# Fitting a nanobody to a KTSC domain

The surface in question is a patch of beta strands on a KTSC domain-containing protein from Bradyrhizobium. It offers a binder small and branched hydrophobic side chains and a phenylalanine ring, with serines, aspartates and the target's N-terminal loop alongside.

Target sequence: MSHAQMSQAYVIEVSDRTAGIVVSDNRGFCFFSSDRAFDGLDGGYFGSARAAERAVRALLQQRRPAS

Starting nanobody (VHH): QVQLQESGGGLVQAGGSLRLSCAASGTVSNILLSGWYRQAPGKQREWVAGISRGGRTNYADFVKGRFTISRDNAKNTVFLQMNSLKPEDTAVYYCNRRILSGGRFYEPWGKGTQVTVSS

Predicted complex (target, then binder):
């Protein structure tokens, strides 16, 4: 029995910052946040890893205008 | 490294309840997601429920309100309360954690606990 196939995850990085992972399932790509800045997207579903990355990038730009 | 141990499985009559526990030991940091999966003989392992680091819960459609995932962060323990159990819930239940620390991803799994629901 292969448990490794259930851990297929894609790391989401934006602006040299690791935001979390996405994991594909039958409903799409689910985002799991590793950082409080992205907790608002946690558990969200996206059509692709790239879509999740765009959402993470947009959220970062909203939350960190000065730094 | 993180080691996971499930407990709380057993034999129960249809309509009954069980509470599964998943305790984590070892160095524990930055857990993104804790989850429960199950596998019946001859079937692929399937996701049951998950709880994110922020506390957001999600459930597979077949759960239909019968199971509740929860956690106790102080004890590094995640629970699955299973009510209204059916014979088709018979499976080995596994917990896992999804951990991203220092840019590295890893996903420890427990050994599993057997749940058997008799008709």
């Amino acid at each position: 029995m292969s448990h490794a196939q259930m851990s297929q995850a894609y790391v989401i990085e934006v602006s040299d910052r690791t935001a979390g992972i996405v994991v594909s399932d039958n409903r799409g790509f689910c985002f799991f946040s590793s950082d409080r800045a992205f907790d608002g997207l946690d558990g969200g579903y996206f059509g692709s890893a790239r879509a999740a990355e765009r959402a993470v990038r947009a959220l970062l730009q909203q939350r960190r205008p000065a730094s | 490294q993180v080691q996971l141990q499930e407990s709380g499985g057993g034999l129960v009559q249809a309509g009954g309840s069980l509470r599964l526990s998943c305790a984590a030991s070892g160095t524990v940091s930055n857990i993104l997601l804790s989850g429960w999966y199950r596998q019946a003989p001859g079937k692929q392992r399937e996701w049951v429920a998950g709880i994110s680091r922020g506390g957001r819960t999600n459930y597979a459609d077949f759960v239909k309100g019968r199971f509740t995932i929860s956690r106790d962060n102080a004890k590094n323990t995640v629970f699955l309360q299973m009510n209204s159990l059916k014979p088709e819930d018979t499976a080995v239940y596994y917990c896992n954690r999804r951990i991203l620390s220092g840019g590295r991803f890893y996903e420890p799994w427990g050994k599993g606990t057997q749940v058997t629901v008799s008709s």

All structures and outcomes here are computed, and none has been checked by experiment. Residues are numbered sequentially along each chain, without an antibody numbering scheme. Each design makes a change to the current lead, the best nanobody so far. At first that is the starting sequence, which has no reliably predicted position on the target.

## The CDR1 and CDR2 loops

What happens when the binder's CDR2 takes the change Arg53 to Ser? The arginine has no dependable contacts to describe yet. Computed binding goes down. The serine version cannot be placed reliably either, so the structures offer no explanation.

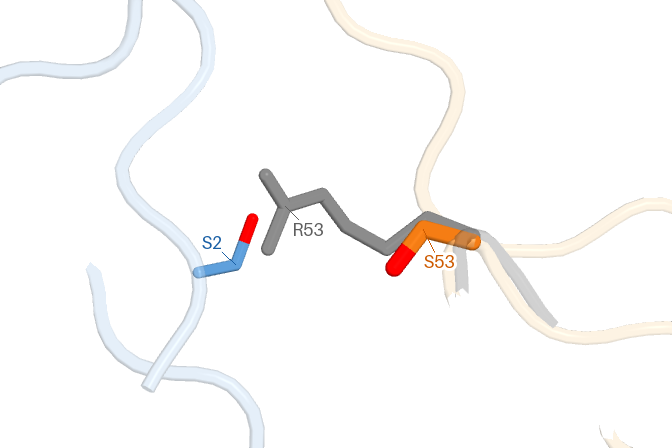
Arg53 to Ser near target Ser2, with the old binder overlaid on the new pose, the old side chain in gray, the new one in orange and the target in blue. The close-ups each come from a single predicted structure, whose polar contacts are dashed; the discussion ignores those that don't recur across predictions.

How about Arg53 to Gln, which swaps the same unplaced arginine for a fairly long, neutral side chain? This design is predicted to bind worse than the start, and its position remains uncertain.

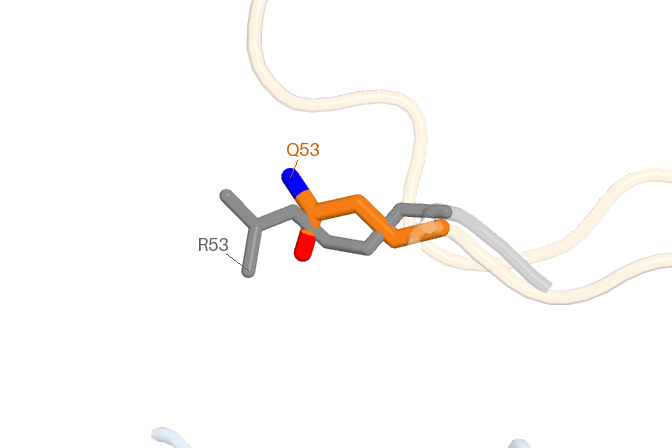
Arg53 to Gln, with the old binder overlaid on the new pose and no target residue near enough to draw.

What does Leu32 to Trp do in the binder's CDR1, where the leucine's partners are still unknown? It lowers computed binding. The large ring system may be hard to accommodate, though without a trustworthy complex that is a guess.

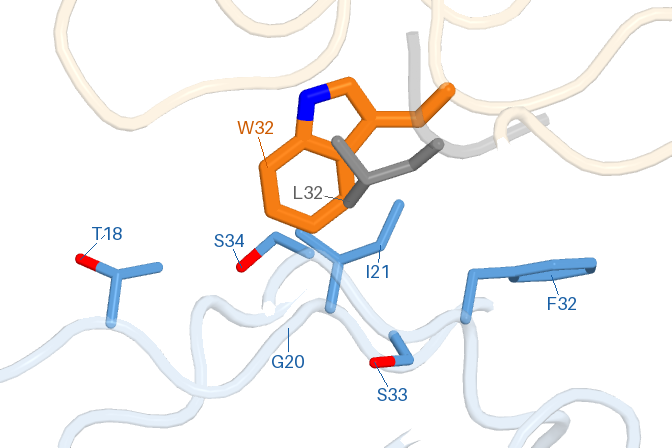
Leu32 to Trp among target Thr18, Gly20, Ile21, Phe32, Ser33 and Ser34.

And a smaller ring in the same place, Leu32 to Phe? The prediction is again for worse binding than the start. No clear binding mode emerges, but both results would fit a position that dislikes aromatic bulk.

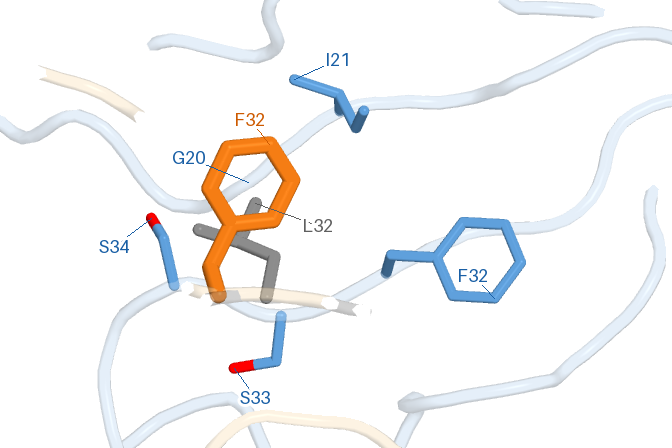
Leu32 to Phe beside target Gly20, Ile21, Phe32, Ser33 and Ser34.

How does CDR2 respond to Arg53 to Pro, which removes the charge and restricts the backbone? Computed binding falls. With neither version securely docked, those effects cannot be told apart.

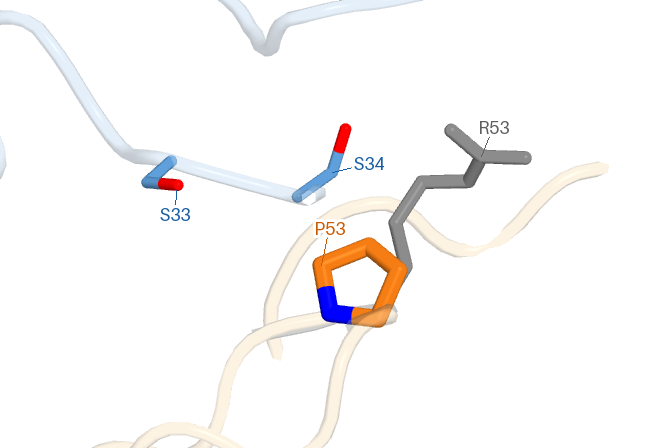
Arg53 to Pro near target Ser33 and Ser34, with the old binder overlaid on the new pose.

What about Leu33 to Met, replacing another CDR1 leucine of unknown contacts with a more flexible chain? The nanobody is predicted to bind worse. Its placement is too doubtful to show why, and the starting sequence remains the current lead.

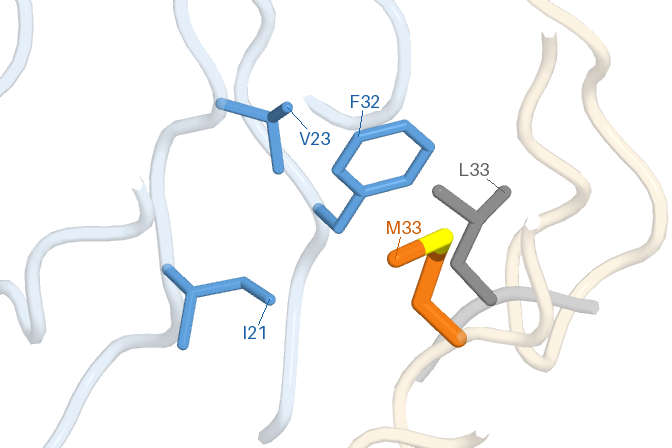
Leu33 to Met alongside target Ile21, Val23 and Phe32.

## Around the target's Phe32

What follows from Asn58 to Met, which turns a polar CDR2 residue with no established partner into a hydrophobic one? Computed binding goes up. The nanobody now takes a well-defined position, with Met58 resting against target Phe32. Methionine's pliable, sulfur-containing chain suits aromatic rings, and probably covers this one better than an amide can. This design becomes the current lead.

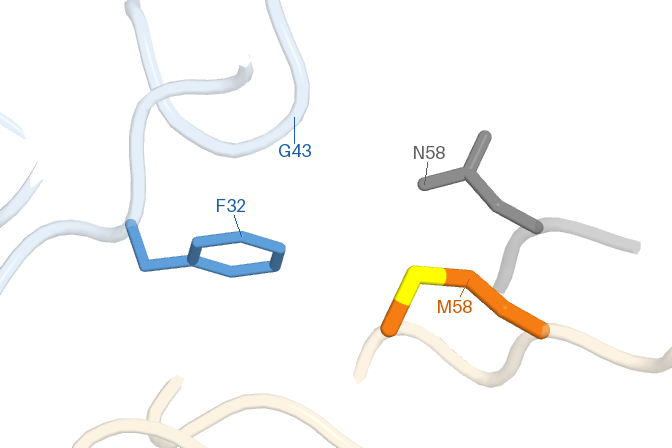
Asn58 to Met next to target Phe32 and Gly43.

How does Ser52 to Asn fare? In the current lead, this CDR2 serine lies against target Phe32 and hydrogen bonds to target Asp42. The change is predicted to weaken binding, and the nanobody's position becomes uncertain again. Asparagine can also form hydrogen bonds, but it may be too large for the space beside the ring.

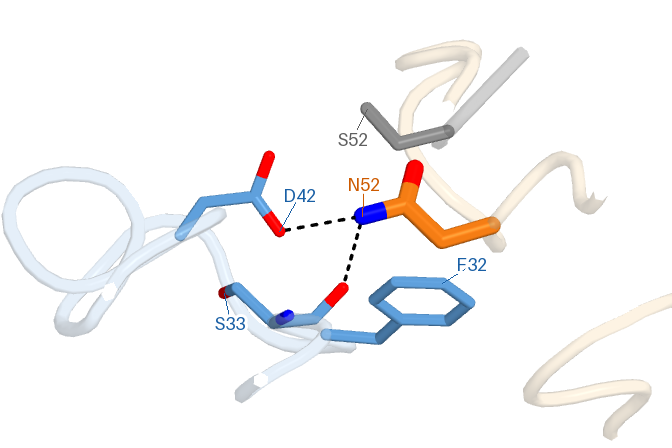
Ser52 to Asn with target Phe32, Ser33 and Asp42.

## Across the strands

Does the position of a branch matter, as in Leu100 to Ile? This CDR3 leucine touches target Val11, Thr18 and Gly20. The design is predicted to bind far better. Ile100 stays against Val11 and Thr18 but leaves Gly20, so the contacts alone do not explain the gain. Branching closer to the backbone might steady the loop or improve its fit. Ile100 joins Met58 in the current lead.

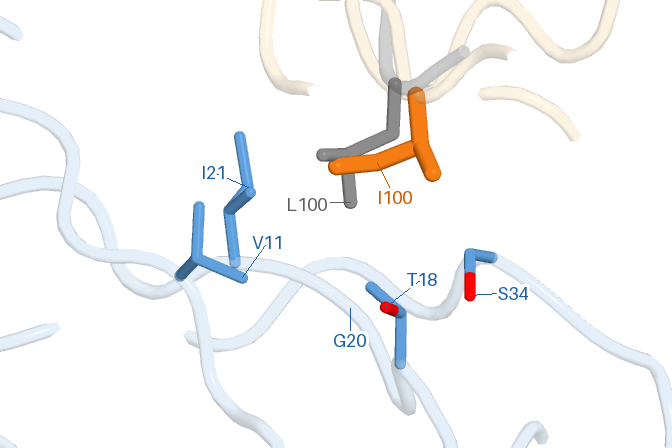
Leu100 to Ile with target Val11, Thr18, Gly20, Ile21 and Ser34.

What comes of shortening a CDR1 side chain with Leu32 to Val? The leucine now spreads over target Gly20, Ile21, Phe32, Ser33 and Ser34. Computed binding is essentially unchanged. Valine keeps Ile21, Phe32 and Ser34 within reach. Elsewhere, binder Tyr37 meets target Met6, binder Ile100 reaches target Gly20, and binder Arg98 trades target Val23 for Ala9. These adjustments may offset the shorter side chain. The current lead keeps Leu32.

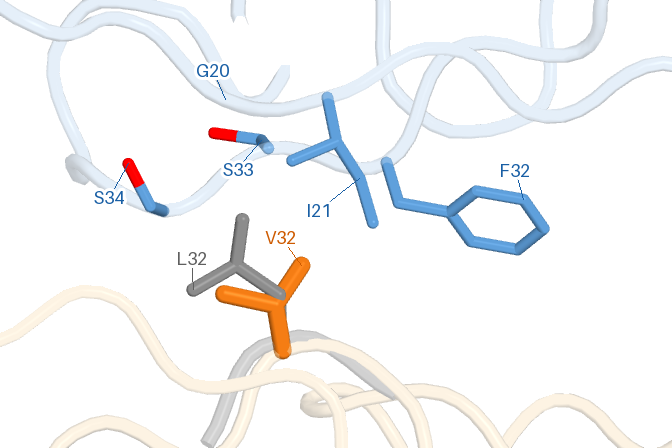
Leu32 to Val beside target Gly20, Ile21, Phe32, Ser33 and Ser34.

## The acidic edge

What does Arg53 to Ser do with Met58 and Ile100 in place? The binder's arginine now forms a salt bridge with target Asp39, hydrogen bonds to the backbone of target Ser33, and lies along Ser34 and Asp35. Computed binding drops sharply, and the complex loses its clear arrangement. Serine presumably lacks both the reach and the charge to engage this acidic edge.

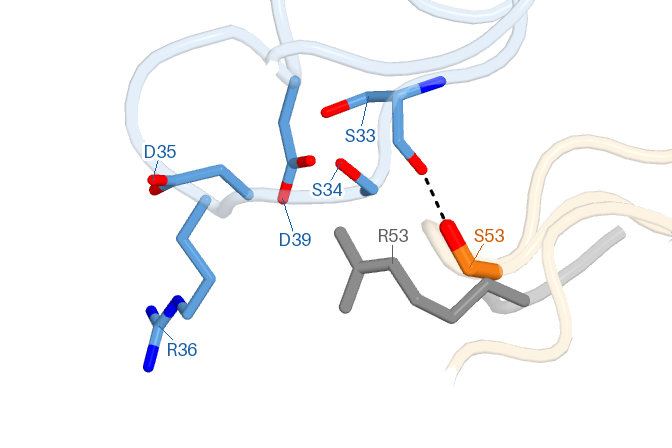
Arg53 to Ser facing target Ser33, Ser34, Asp35, Arg36 and Asp39.

And Arg53 to Asn, which offers those same partners an amide? This design is predicted to bind far worse than the current lead, with no dependable placement. Every replacement tried here is shorter than arginine and uncharged, which suggests that the site favors a positive charge on a long side chain.

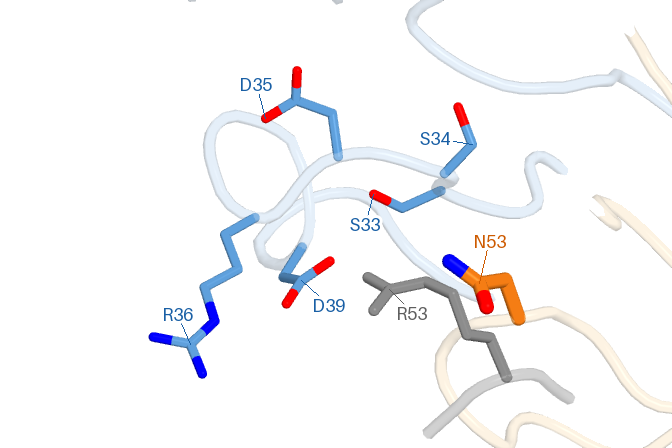
Arg53 to Asn facing target Ser33, Ser34, Asp35, Arg36 and Asp39.

## The hydrophobic center

What if ring meets ring, through Leu33 to Phe? The binder's leucine sits against target Phe32. Computed binding goes down steeply, and the nanobody no longer has a settled position. Aromatic pairs can be favorable, but this spot may be a poor match for a broad, rigid side chain.

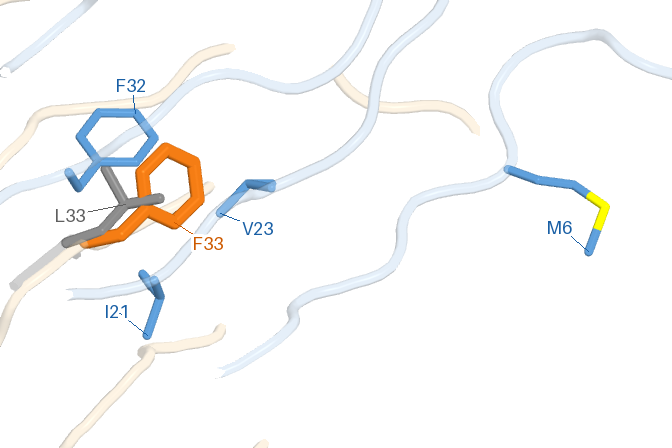
Leu33 to Phe among target Met6, Ile21, Val23 and Phe32.

How does CDR3 take Phe105 to Arg? The phenylalanine covers target Ala9, Val11 and Ile21. Much worse binding is predicted, and the docking becomes unreliable. The likely reason is that these nonpolar residues suit a hydrophobic ring and offer nothing to compensate for burying a charge.

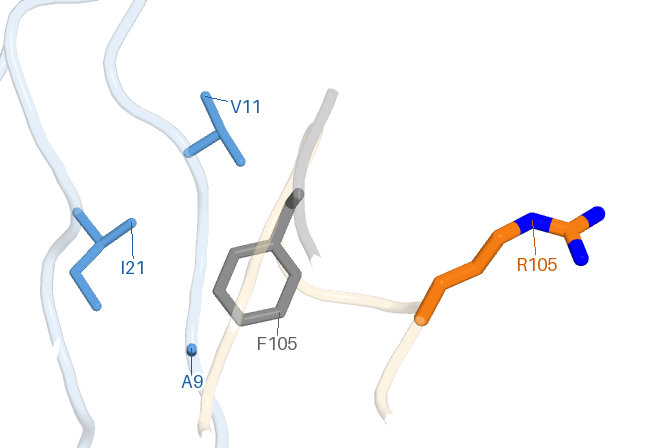
Phe105 to Arg near target Ala9, Val11 and Ile21, with the variant overlaid on the earlier design's pose.

What about Leu33 to Ile, which reshapes the binder residue touching target Phe32 without altering its size? Computed binding falls a long way. Ile33 still touches Phe32, so the contacts do not account for the loss. Since methionine and phenylalanine also fare worse here, leucine's particular shape seems to matter more than hydrophobicity alone.

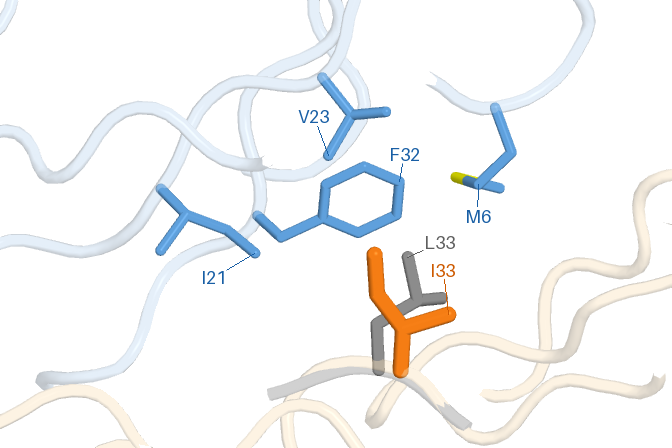
Leu33 to Ile among target Met6, Ile21, Val23 and Phe32.

## Beside the target's Asp42

What is the effect of Gly54 to Ile, at a CDR2 glycine that makes no consistent contact with the target? The design is predicted to bind better. Ile54 leans against target Asp42, while binder Arg53 gains a hydrogen bond to target Ser33 and binder Arg56 meets target Gly43. Isoleucine cannot pair with aspartate's charge, so the benefit probably comes from added surface contact and a better-seated loop. The change is kept.

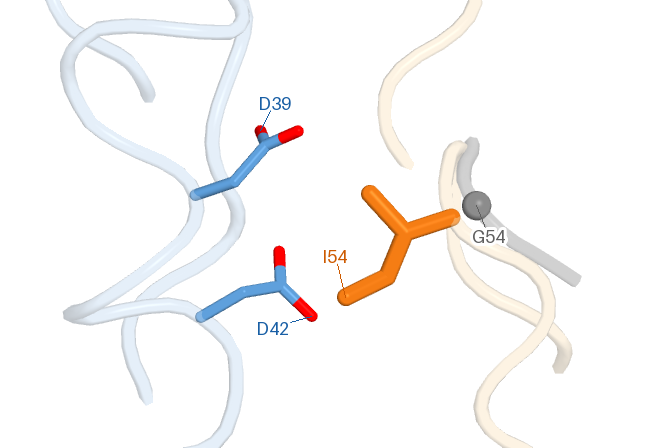
Gly54 to Ile near target Asp39 and Asp42.

## The whole interface

The best design overall combines Gly54 to Ile, Asn58 to Met and Leu100 to Ile. It is predicted to bind far better than the start, with a confidently modelled interface.

Final sequence: QVQLQESGGGLVQAGGSLRLSCAASGTVSNILLSGWYRQAPGKQREWVAGISRIGRTMYADFVKGRFTISRDNAKNTVFLQMNSLKPEDTAVYYCNRRIISGGRFYEPWGKGTQVTVSS

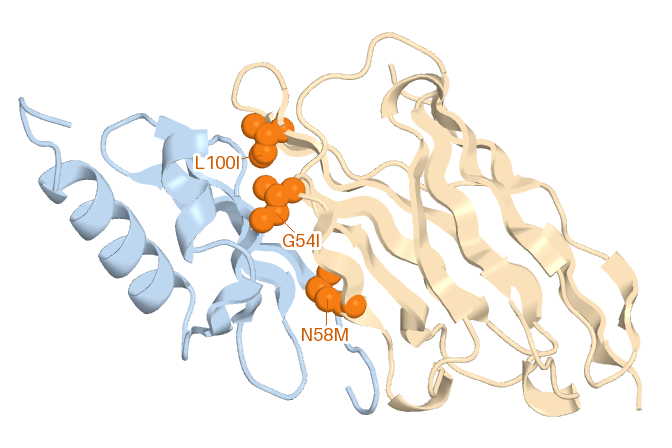
The final complex, with the target in pale blue, the binder in pale orange and its changed side chains, Ile54, Met58 and Ile100, as orange spheres.

For this target, the predictions favor well-fitted hydrophobic side chains across the strands. Binder Leu32, Leu33 and Met58 gather around target Phe32, together with the small Ser52. Binder Ile100 covers target Val11 and Thr18, and binder Phe105 covers target Ala9, Val11 and Ile21.

At the acidic edge, they favor long, positive side chains. Binder Arg53 pairs with target Asp39, while binder Arg56 pairs with target Asp42 and Ile54 packs alongside. Further out, the binder's Tyr37, Trp47 and Arg98 hold the target's N-terminal loop, and its Asn30 hydrogen bonds to the backbone of target Ser34. These outer positions and Arg56 are never varied, so their value is inferred from contacts alone.

The predictions argue against shorter, neutral residues at binder position 53, aromatic rings at 32, asparagine at 52 and arginine at 105. They also favor treating similar hydrophobic residues as distinct choices: leucine or valine at 32, leucine at 33 and isoleucine at 100.